# Side-chain swaps in a minibinder against a bacterial deaminase

The target was the nucleic acid/nucleotide deaminase of a polymorphic toxin system from *Stackebrandtia albiflava*.

Target sequence: MGAALTPDEIADYLALLGTRDTKTRGAWIENGQLVEIISGRHDLAYEQAINYWRVGWQHHYPTVRGWQGDLATHAEVKAAIQMGWEGTSNRHRTMVINHAGGPCGGDLGCQDYLDTFIPPGCSLTVYYPGGYRIFGGRER

Starting minibinder: MKKAKKLLKKAMKELEKALPSDDKYLIQVRKSHNRVMSSDASLFEYQQQFLAAAALLKLRKDKISKKSVKKIEKILKEAEKVLFN

A model of the two together, with the target as the first chain:
Amino acid sequence: MGAALTPDEIADYLALLGTRDTKTRGAWIENGQLVEIISGRHDLAYEQAINYWRVGWQHHYPTVRGWQGDLATHAEVKAAIQMGWEGTSNRHRTMVINHAGGPCGGDLGCQDYLDTFIPPGCSLTVYYPGGYRIFGGRER
Amino acid sequence: MKKAKKLLKKAMKELEKALPSDDKYLIQVRKSHNRVMSSDASLFEYQQQFLAAAALLKLRKDKISKKSVKKIEKILKEAEKVLFN
Repeated sequence: MGAALTPDEIADYLALLGTRDTKTRGAWIENGQLVEIISGRHDLAYEQAINYWRVGWQHHYPTVRGWQGDLATHAEVKAAIQMGWEGTSNRHRTMVINHAGGPCGGDLGCQDYLDTFIPPGCSLTVYYPGGYRIFGGRER
Repeated sequence: MKKAKKLLKKAMKELEKALPSDDKYLIQVRKSHNRVMSSDASLFEYQQQFLAAAALLKLRKDKISKKSVKKIEKILKEAEKVLFN
């Protein structure tokens, strides 16, 4: 499914996620339903993202030091890892996050690095209270 | 990548022997493994499958005998050399 969500759909999904308190919450949109992406430092997606830094990331970003650790806890990164597990059958996925400013910004946030976790040829659309952003898997 | 494919299959077989068949992380990694092995997978996909298997082992070390852990680690270390050299 590649259709954009309507403003009413986005509002409904964000209401189901609730307001952000200390951590951003995120969820897949599957068949019109939210499937929450569970945050944590000890799940499969987290450990895979950490290992990607150890054996892959620094070849692509040799000047960046010690910056990806926090990214591995983010719902957006976990979603991108899961896209890799599911492969090309669902190349274009949609998620919502309850962070009003969207994917984390600044120098070393998801806005800069989420695409390194998304498989080539795939995209992840991230809706948030202030709008949306589309991330495509890219070559380095 | 025939060598990497064989090593990943061997590692996955050992993980399946060592863990309950209904382990939620095993189920996830097995689905991805089967897709990658049945397709014309890219180097990126084999690398990601290696990372998934390594993550599974890390998370389940306490549920696997030390002998099996050492065996799986040896297989994965060899796969890493092939995939990331």

Nothing was measured in an assay; all structures and effects on binding are a model's predictions.

## Candidate 1: A55S

A55S was assessed, and the binder was predicted to perform like the starting design, which remained the baseline. On binder helix 3, Ala55 had rested against target Glu47 and Gln48. Serine's hydroxyl added a hydrogen bond to target Asn51 while the Gln48 contact disappeared, possibly an even trade.

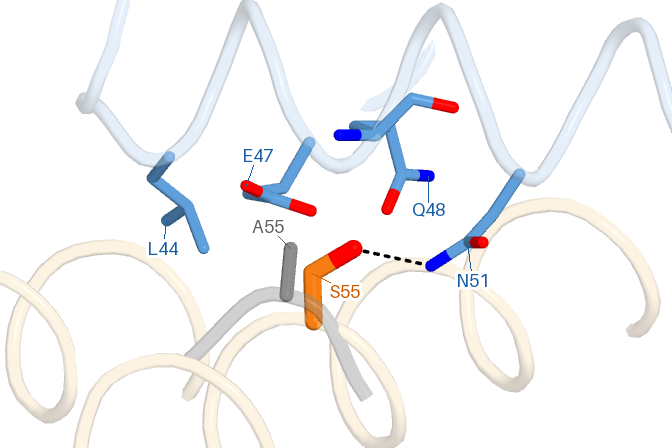
A55S, with the old side chain gray, the new one orange, and target Leu44, Glu47, Gln48 and Asn51 blue. Throughout, dashed lines are the polar contacts of just the one model drawn; the text counts only contacts that most of the models share.

## Candidate 2: F44Y and Q48N

According to the structural model, F44Y with Q48N increased binding. On binder helix 3, Tyr44 kept the ring's contacts with target Pro119 and Pro120 and added Tyr52. The binder's shorter Asn48 still hydrogen-bonded to target Gln48 and now also bonded to the Gly84 backbone. Either swap could have helped, and both entered the baseline.

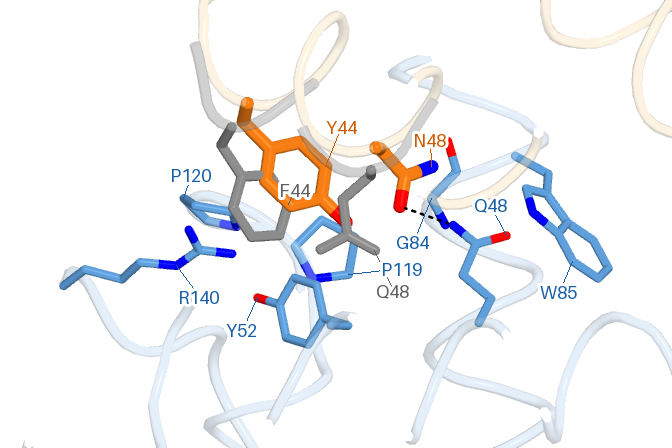
F44Y and Q48N beside target Gln48, Tyr52, Gly84, Pro119 and Pro120.

## Candidate 3: N48Q and F84Q

N48Q with F84Q likely made a looser binder than the baseline, as modelled. Glutamine at binder position 48 touched target Tyr52 but lost the side-chain bonds to Gln48 and Gly84. On helix 4, the binder's polar Gln84 gave up phenylalanine's hydrophobic contact with target Val55. Neither swap was kept.

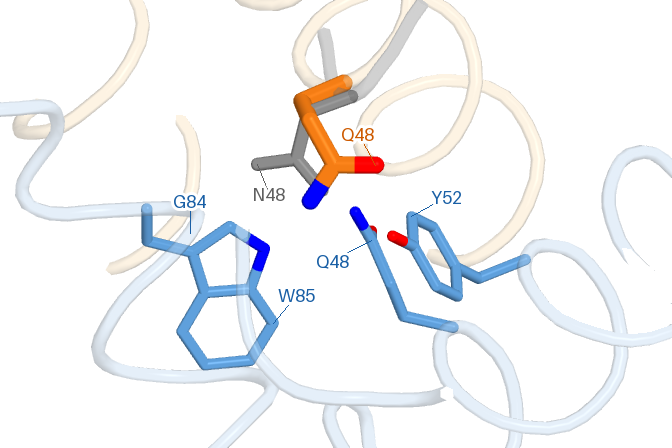
N48Q beside target Gln48, Tyr52, Gly84 and Trp85.

## Candidate 4: A55S

On the updated baseline, A55S rendered the binder neither more nor less potent in predicted binding. Serine retained alanine's contacts with target Glu47 and Gln48 and hydrogen-bonded to Asn51 and the Gln48 backbone. Those bonds may only have repaid the cost of stripping water from the hydroxyl. Alanine stayed.

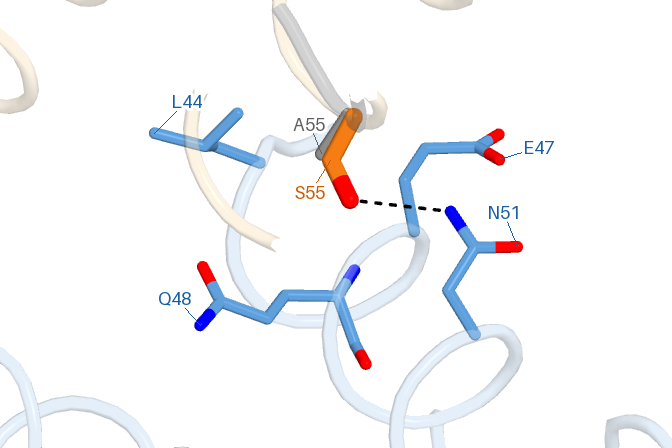
A55S near target Glu47, Gln48 and Asn51.

## Candidate 5: Y25F

With Y25F, the binder's computed performance matched the baseline's, and the swap was set aside. On binder helix 2, either ring lay against target Asp43 and Leu44, suggesting that the tyrosine hydroxyl contributed little.

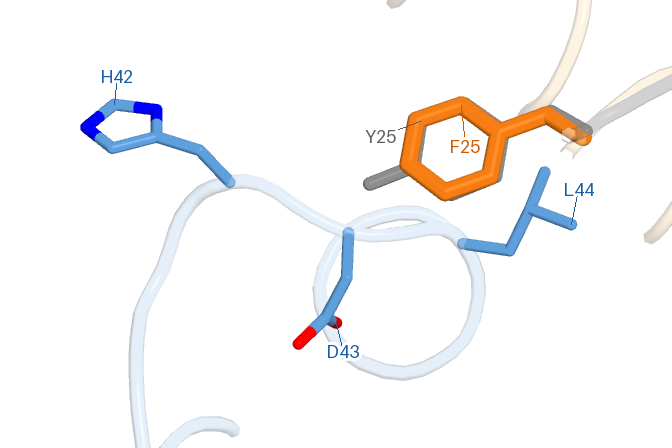
Y25F beside target His42, Asp43 and Leu44.

## Candidate 6: F84V

In the model, F84V increased binding, and it joined the baseline. The smaller valine preserved the hydrophobic contact with target Val55. Elsewhere, binder Tyr44 gained a hydrogen bond to target Tyr52 and a contact with Arg140, while target Gln48 exchanged some packing for a bond to the binder's backbone. The benefit may therefore have been indirect.

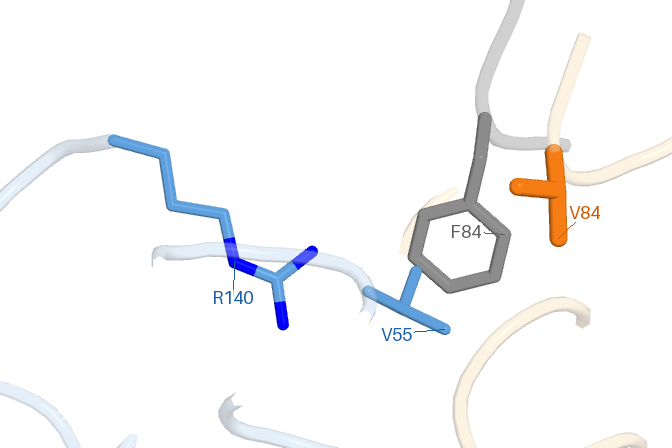
F84V beside target Val55 and Arg140.

## Candidate 7: L51M, A52R and K58N

L51M, A52R and K58N, all on helix 3, were predicted to make a far looser binder and were dropped. Binder Met51 kept leucine's partners, while Arg52 reached target Gly84 and Trp85 but lost alanine's backbone bond to Gln48. Short, neutral Asn58 on the binder could not replace lysine's salt bridge with target Glu47, plausibly part of the cost.

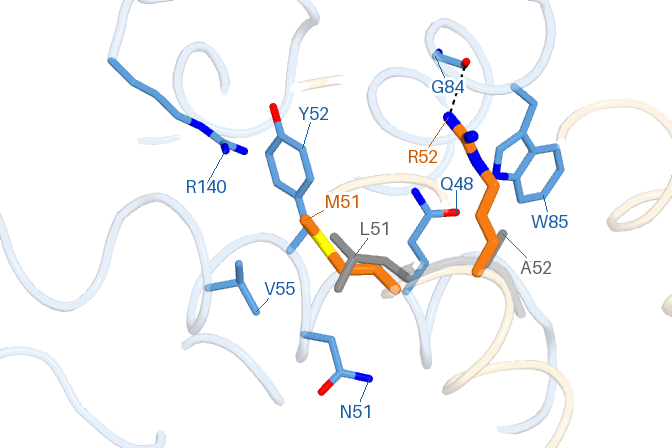
L51M and A52R among target Gln48, Asn51, Tyr52, Val55, Gly84 and Trp85.

## Candidate 8: Y44E

Y44E left the binder's expected potency about the same. Glutamate preserved the hydrogen bond to target Tyr52 and the contact with Pro120, but shed the ring's packing against Tyr52, Pro119 and Arg140. An aromatic side chain seemed dispensable here, although the baseline kept tyrosine.

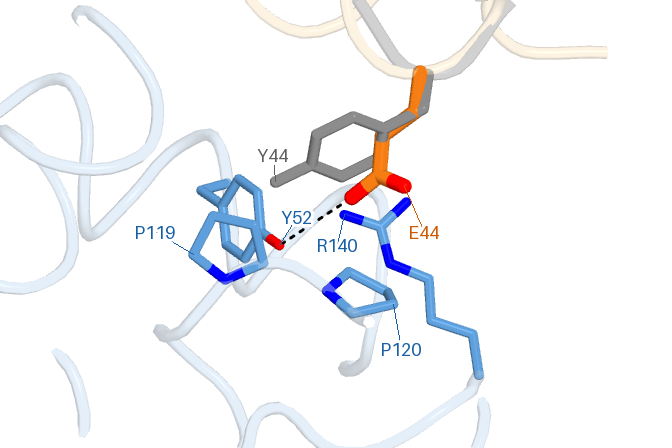
Y44E beside target Tyr52, Pro119, Pro120 and Arg140.

## Candidate 9: Y25F and A55S

Y25F and A55S were assessed together; the modelled binder underperformed the baseline, so neither was adopted. Binder Phe25 kept tyrosine's contacts, and Ser55 again bonded to target Asn51. Elsewhere, binder Tyr44 lost touch with target Arg140, and binder Leu59 with target His42. Each swap had been neutral alone on earlier baselines, and their own contacts did not explain the decline.

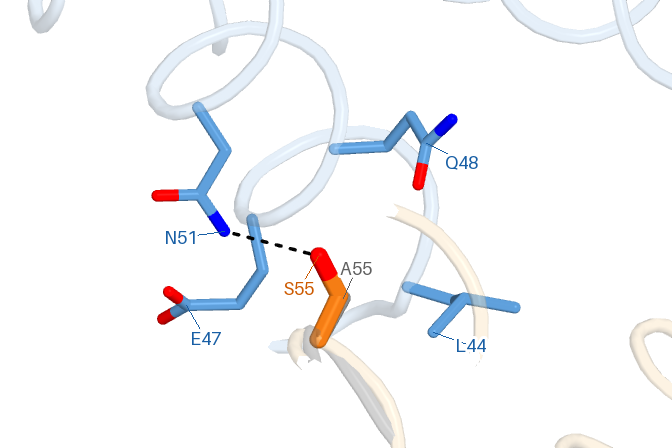
A55S with target Leu44, Glu47, Gln48 and Asn51.

## Candidate 10: Q47E, A52M and V84F

According to the model, Q47E, A52M and V84F together increased binding. On binder helix 3, Gln47 had only grazed target Arg140, whereas negatively charged glutamate formed a salt bridge with it. Binder Met52 traded a backbone bond to target Gln48 for nonpolar contact with Trp85, and the binder's restored Phe84 touched target Arg140 as well as Val55. All three were carried forward, their separate contributions unresolved.

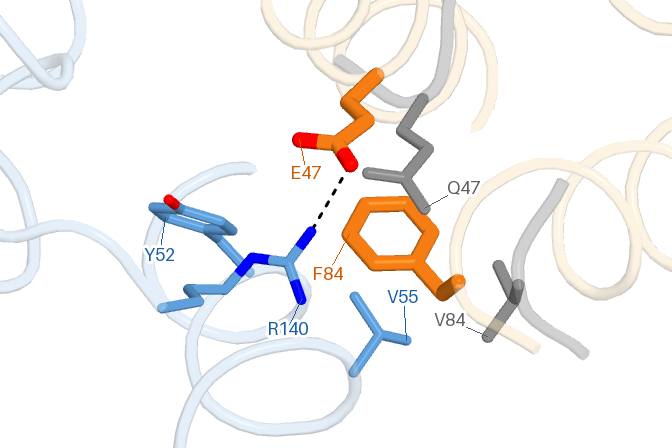
V84F and Q47E beside target Tyr52, Val55 and Arg140.

## Candidate 11: M52I and K58D

M52I with K58D likely loosened binding, by the model's estimate, and the baseline stood. Binder Ile52 still met target Trp85. At binder position 58, aspartate gained a hydrogen bond to target Asn51 but put a negative charge beside target Glu47, where lysine had been complementary. Repulsion was a plausible cause.

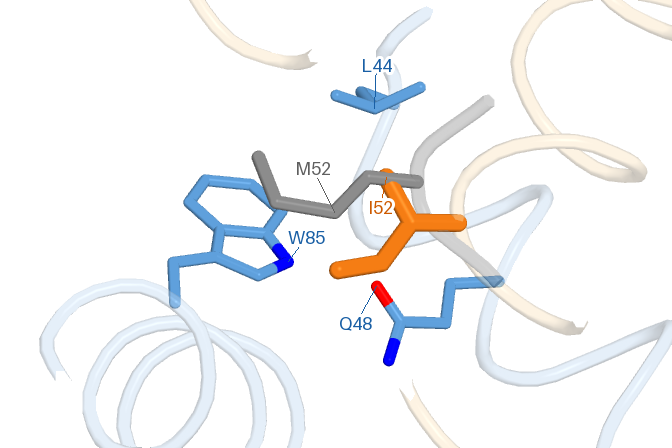
M52I beside target Leu44, Gln48 and Trp85.

## Candidate 12: S32N, A55L and F84Y

S32N, A55L and F84Y rendered the binder far less potent in predicted binding and were discarded. On binder helix 2, Asn32 lost serine's bond to the backbone of target Trp85. Binder Leu55 additionally reached target Leu44, and binder Tyr84 left target Val55 and Arg140 for His59. The salt bridge to Arg140 also broke, so the added bulk may have shifted the fit.

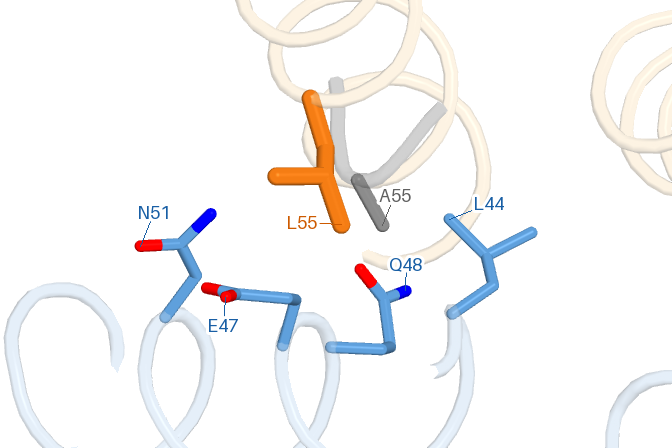
A55L beside target Leu44, Glu47, Gln48 and Asn51.

## Candidate 13: E47Q and F84N

E47Q with F84N was assessed; the binder fell far short of the baseline in the prediction. Neutral glutamine forfeited the salt bridge to target Arg140, and asparagine scarcely reached Val55. Binder Glu80 also lost its hold on target Arg54 and Val55. Both charge pairing and hydrophobic cover appeared to suffer, and the swaps were rejected.

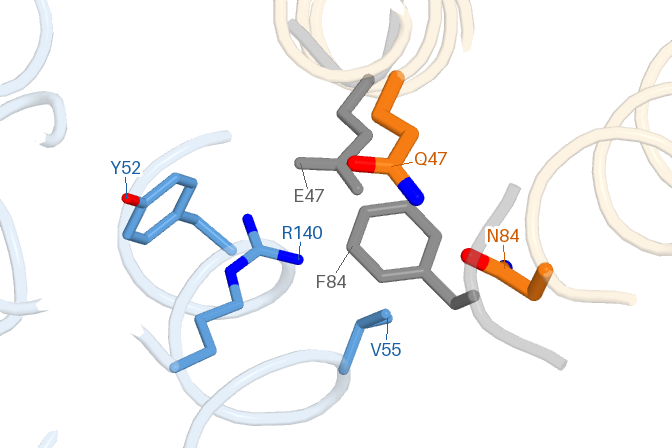
F84N and E47Q near target Tyr52, Val55 and Arg140.

## Candidate 14: R35N, N48I and L51V

In the structural model, R35N, N48I and L51V sharply decreased binding, and none was retained. On binder helix 2, Asn35 lost arginine's reach to target Trp85 and Glu86. Binder Ile48 touched target Tyr52 but lacked an amide to bond with Gln48 and Gly84. Binder Val51 kept leucine's partners, so the missing polar contacts offered the more visible explanation.

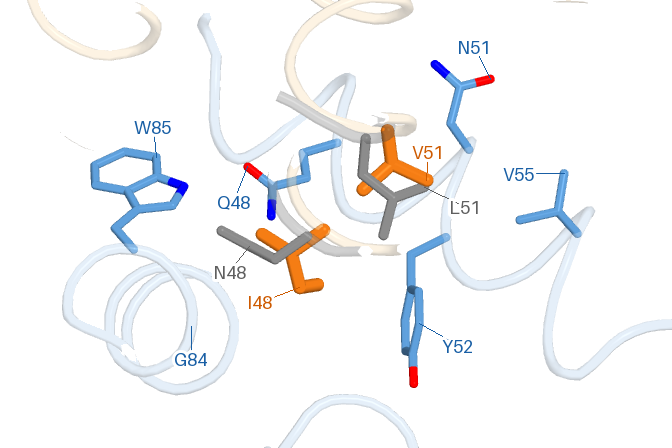
L51V and N48I among target Gln48, Asn51, Tyr52 and Gly84.

## Candidate 15: L51I and F84L

L51I with F84L was predicted to make a much looser binder, leaving the baseline in place. Binder Ile51 added target Val55 to leucine's contacts, while binder Leu84 kept Val55 but lost Arg140. Hydrogen bonds to the target's Gly84 and Trp85 backbone vanished, as did the salt bridge to Arg54. Both swaps remained hydrophobic, suggesting that shape also mattered.

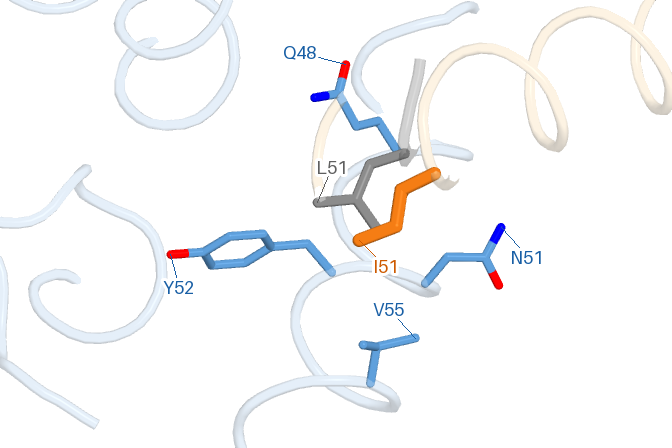
L51I beside target Gln48, Asn51, Tyr52 and Val55.

## Candidate 16: Y44H and L51Q

Y44H with L51Q rendered the binder less potent, as computed, and was not kept. Binder His44 held target Pro120 but lost Gly84 and Pro119. Binder Gln51 added hydrogen bonds to target Asn51 and the Tyr52 backbone, which perhaps could not compensate for a smaller ring and the loss of leucine's nonpolar surface.

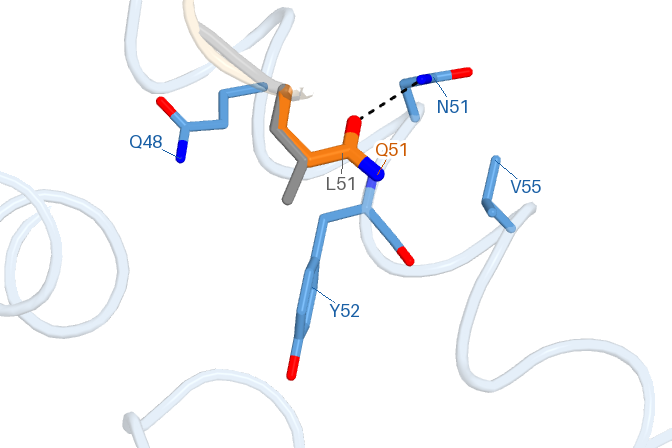
L51Q near target Gln48, Asn51, Tyr52 and Val55.

## Candidate 17: N48D

N48D was assessed, and the binder was predicted to perform like the baseline, which kept asparagine. Aspartate maintained the hydrogen bond to target Gln48 but lost the one to Gly84. Binder Arg35 picked up a bond to that glycine's backbone, possibly compensating.

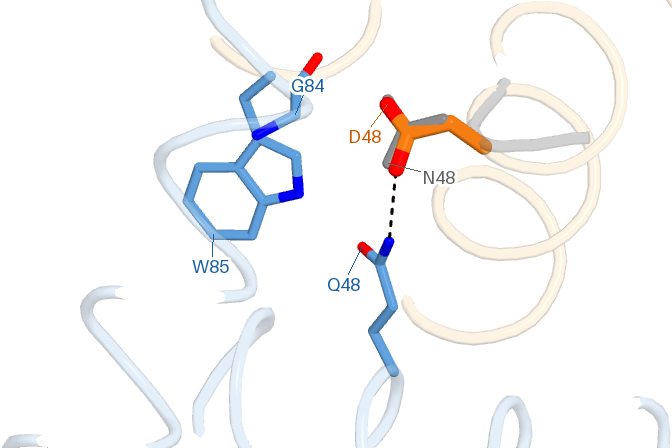
N48D beside target Gln48, Gly84 and Trp85.

## Candidate 18: Y25H

According to the model, Y25H left binding essentially unaffected, and tyrosine stayed. Histidine still leaned on target Leu44 but lost the Asp43 contact and the bond to the His42 backbone, implying that those two added little.

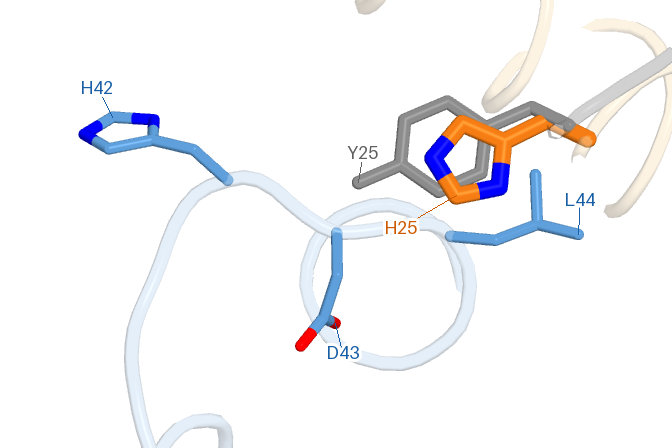
Y25H near target His42, Asp43 and Leu44.

## Candidate 19: N48Q and A55K

N48Q with A55K likely made a far looser binder, according to the prediction, and was dropped. The model could not place the binder reliably, so no new contacts could be read. The longer side chains may have crowded sites where binder Asn48 had met target Gln48 and Gly84, and binder Ala55 target Glu47 and Gln48.

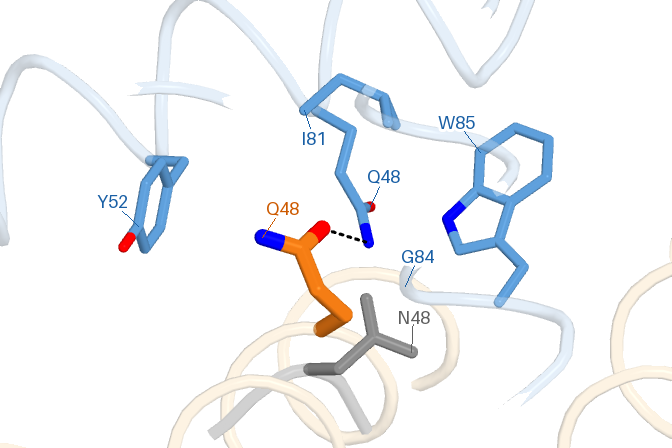
N48Q with target Gln48, Tyr52, Ile81, Gly84 and Trp85.

## The final design

Candidate 10 was the best overall, differing from the start by F44Y, Q47E, Q48N and A52M. It was predicted to bind far better than the starting design, with a confidently modelled interface.

Final sequence: MKKAKKLLKKAMKELEKALPSDDKYLIQVRKSHNRVMSSDASLYEYENQFLMAAALLKLRKDKISKKSVKKIEKILKEAEKVLFN

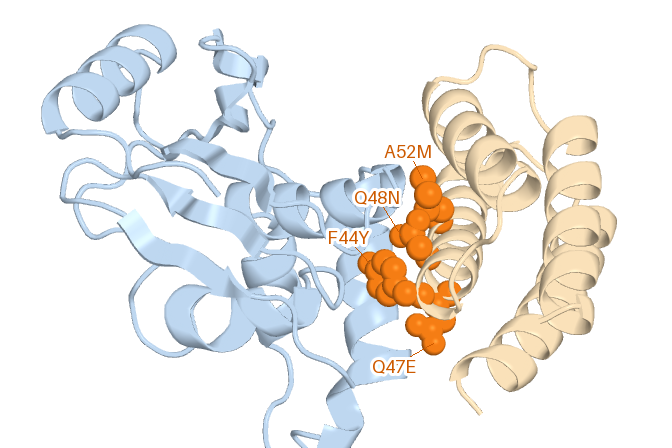
The final complex, with the target pale blue, the binder pale orange and the side chains that differ from the start as orange spheres.

## What this target wants from a binder

The predictions favored an interface centered on binder helix 3: an acidic residue at 47 facing target Arg140, a short polar asparagine or aspartate at 48 bonding to target Gln48, leucine at 51 against target Tyr52, and methionine at 52 against target Trp85. They also favored a small residue at binder position 55 and lysine at 58, both near target Glu47.

On the flanks, binder Ser32 and Arg35 bonded to the backbone of target Trp85, and binder Glu80 paired with target Arg54. Phenylalanine or valine at binder position 84 covered target Val55. Binder Gln28, Val29 and Leu59 surrounded target Leu44 but were never varied, while binder positions 25 and 44 tolerated the single swaps tried.

The model disfavored binders with a polar residue at 84, an acid at 58, bulk at 55, glutamine or isoleucine at 48, or replacements for Leu51. These warnings, like most of the preferences, came from combined swaps and remain inferences about individual positions.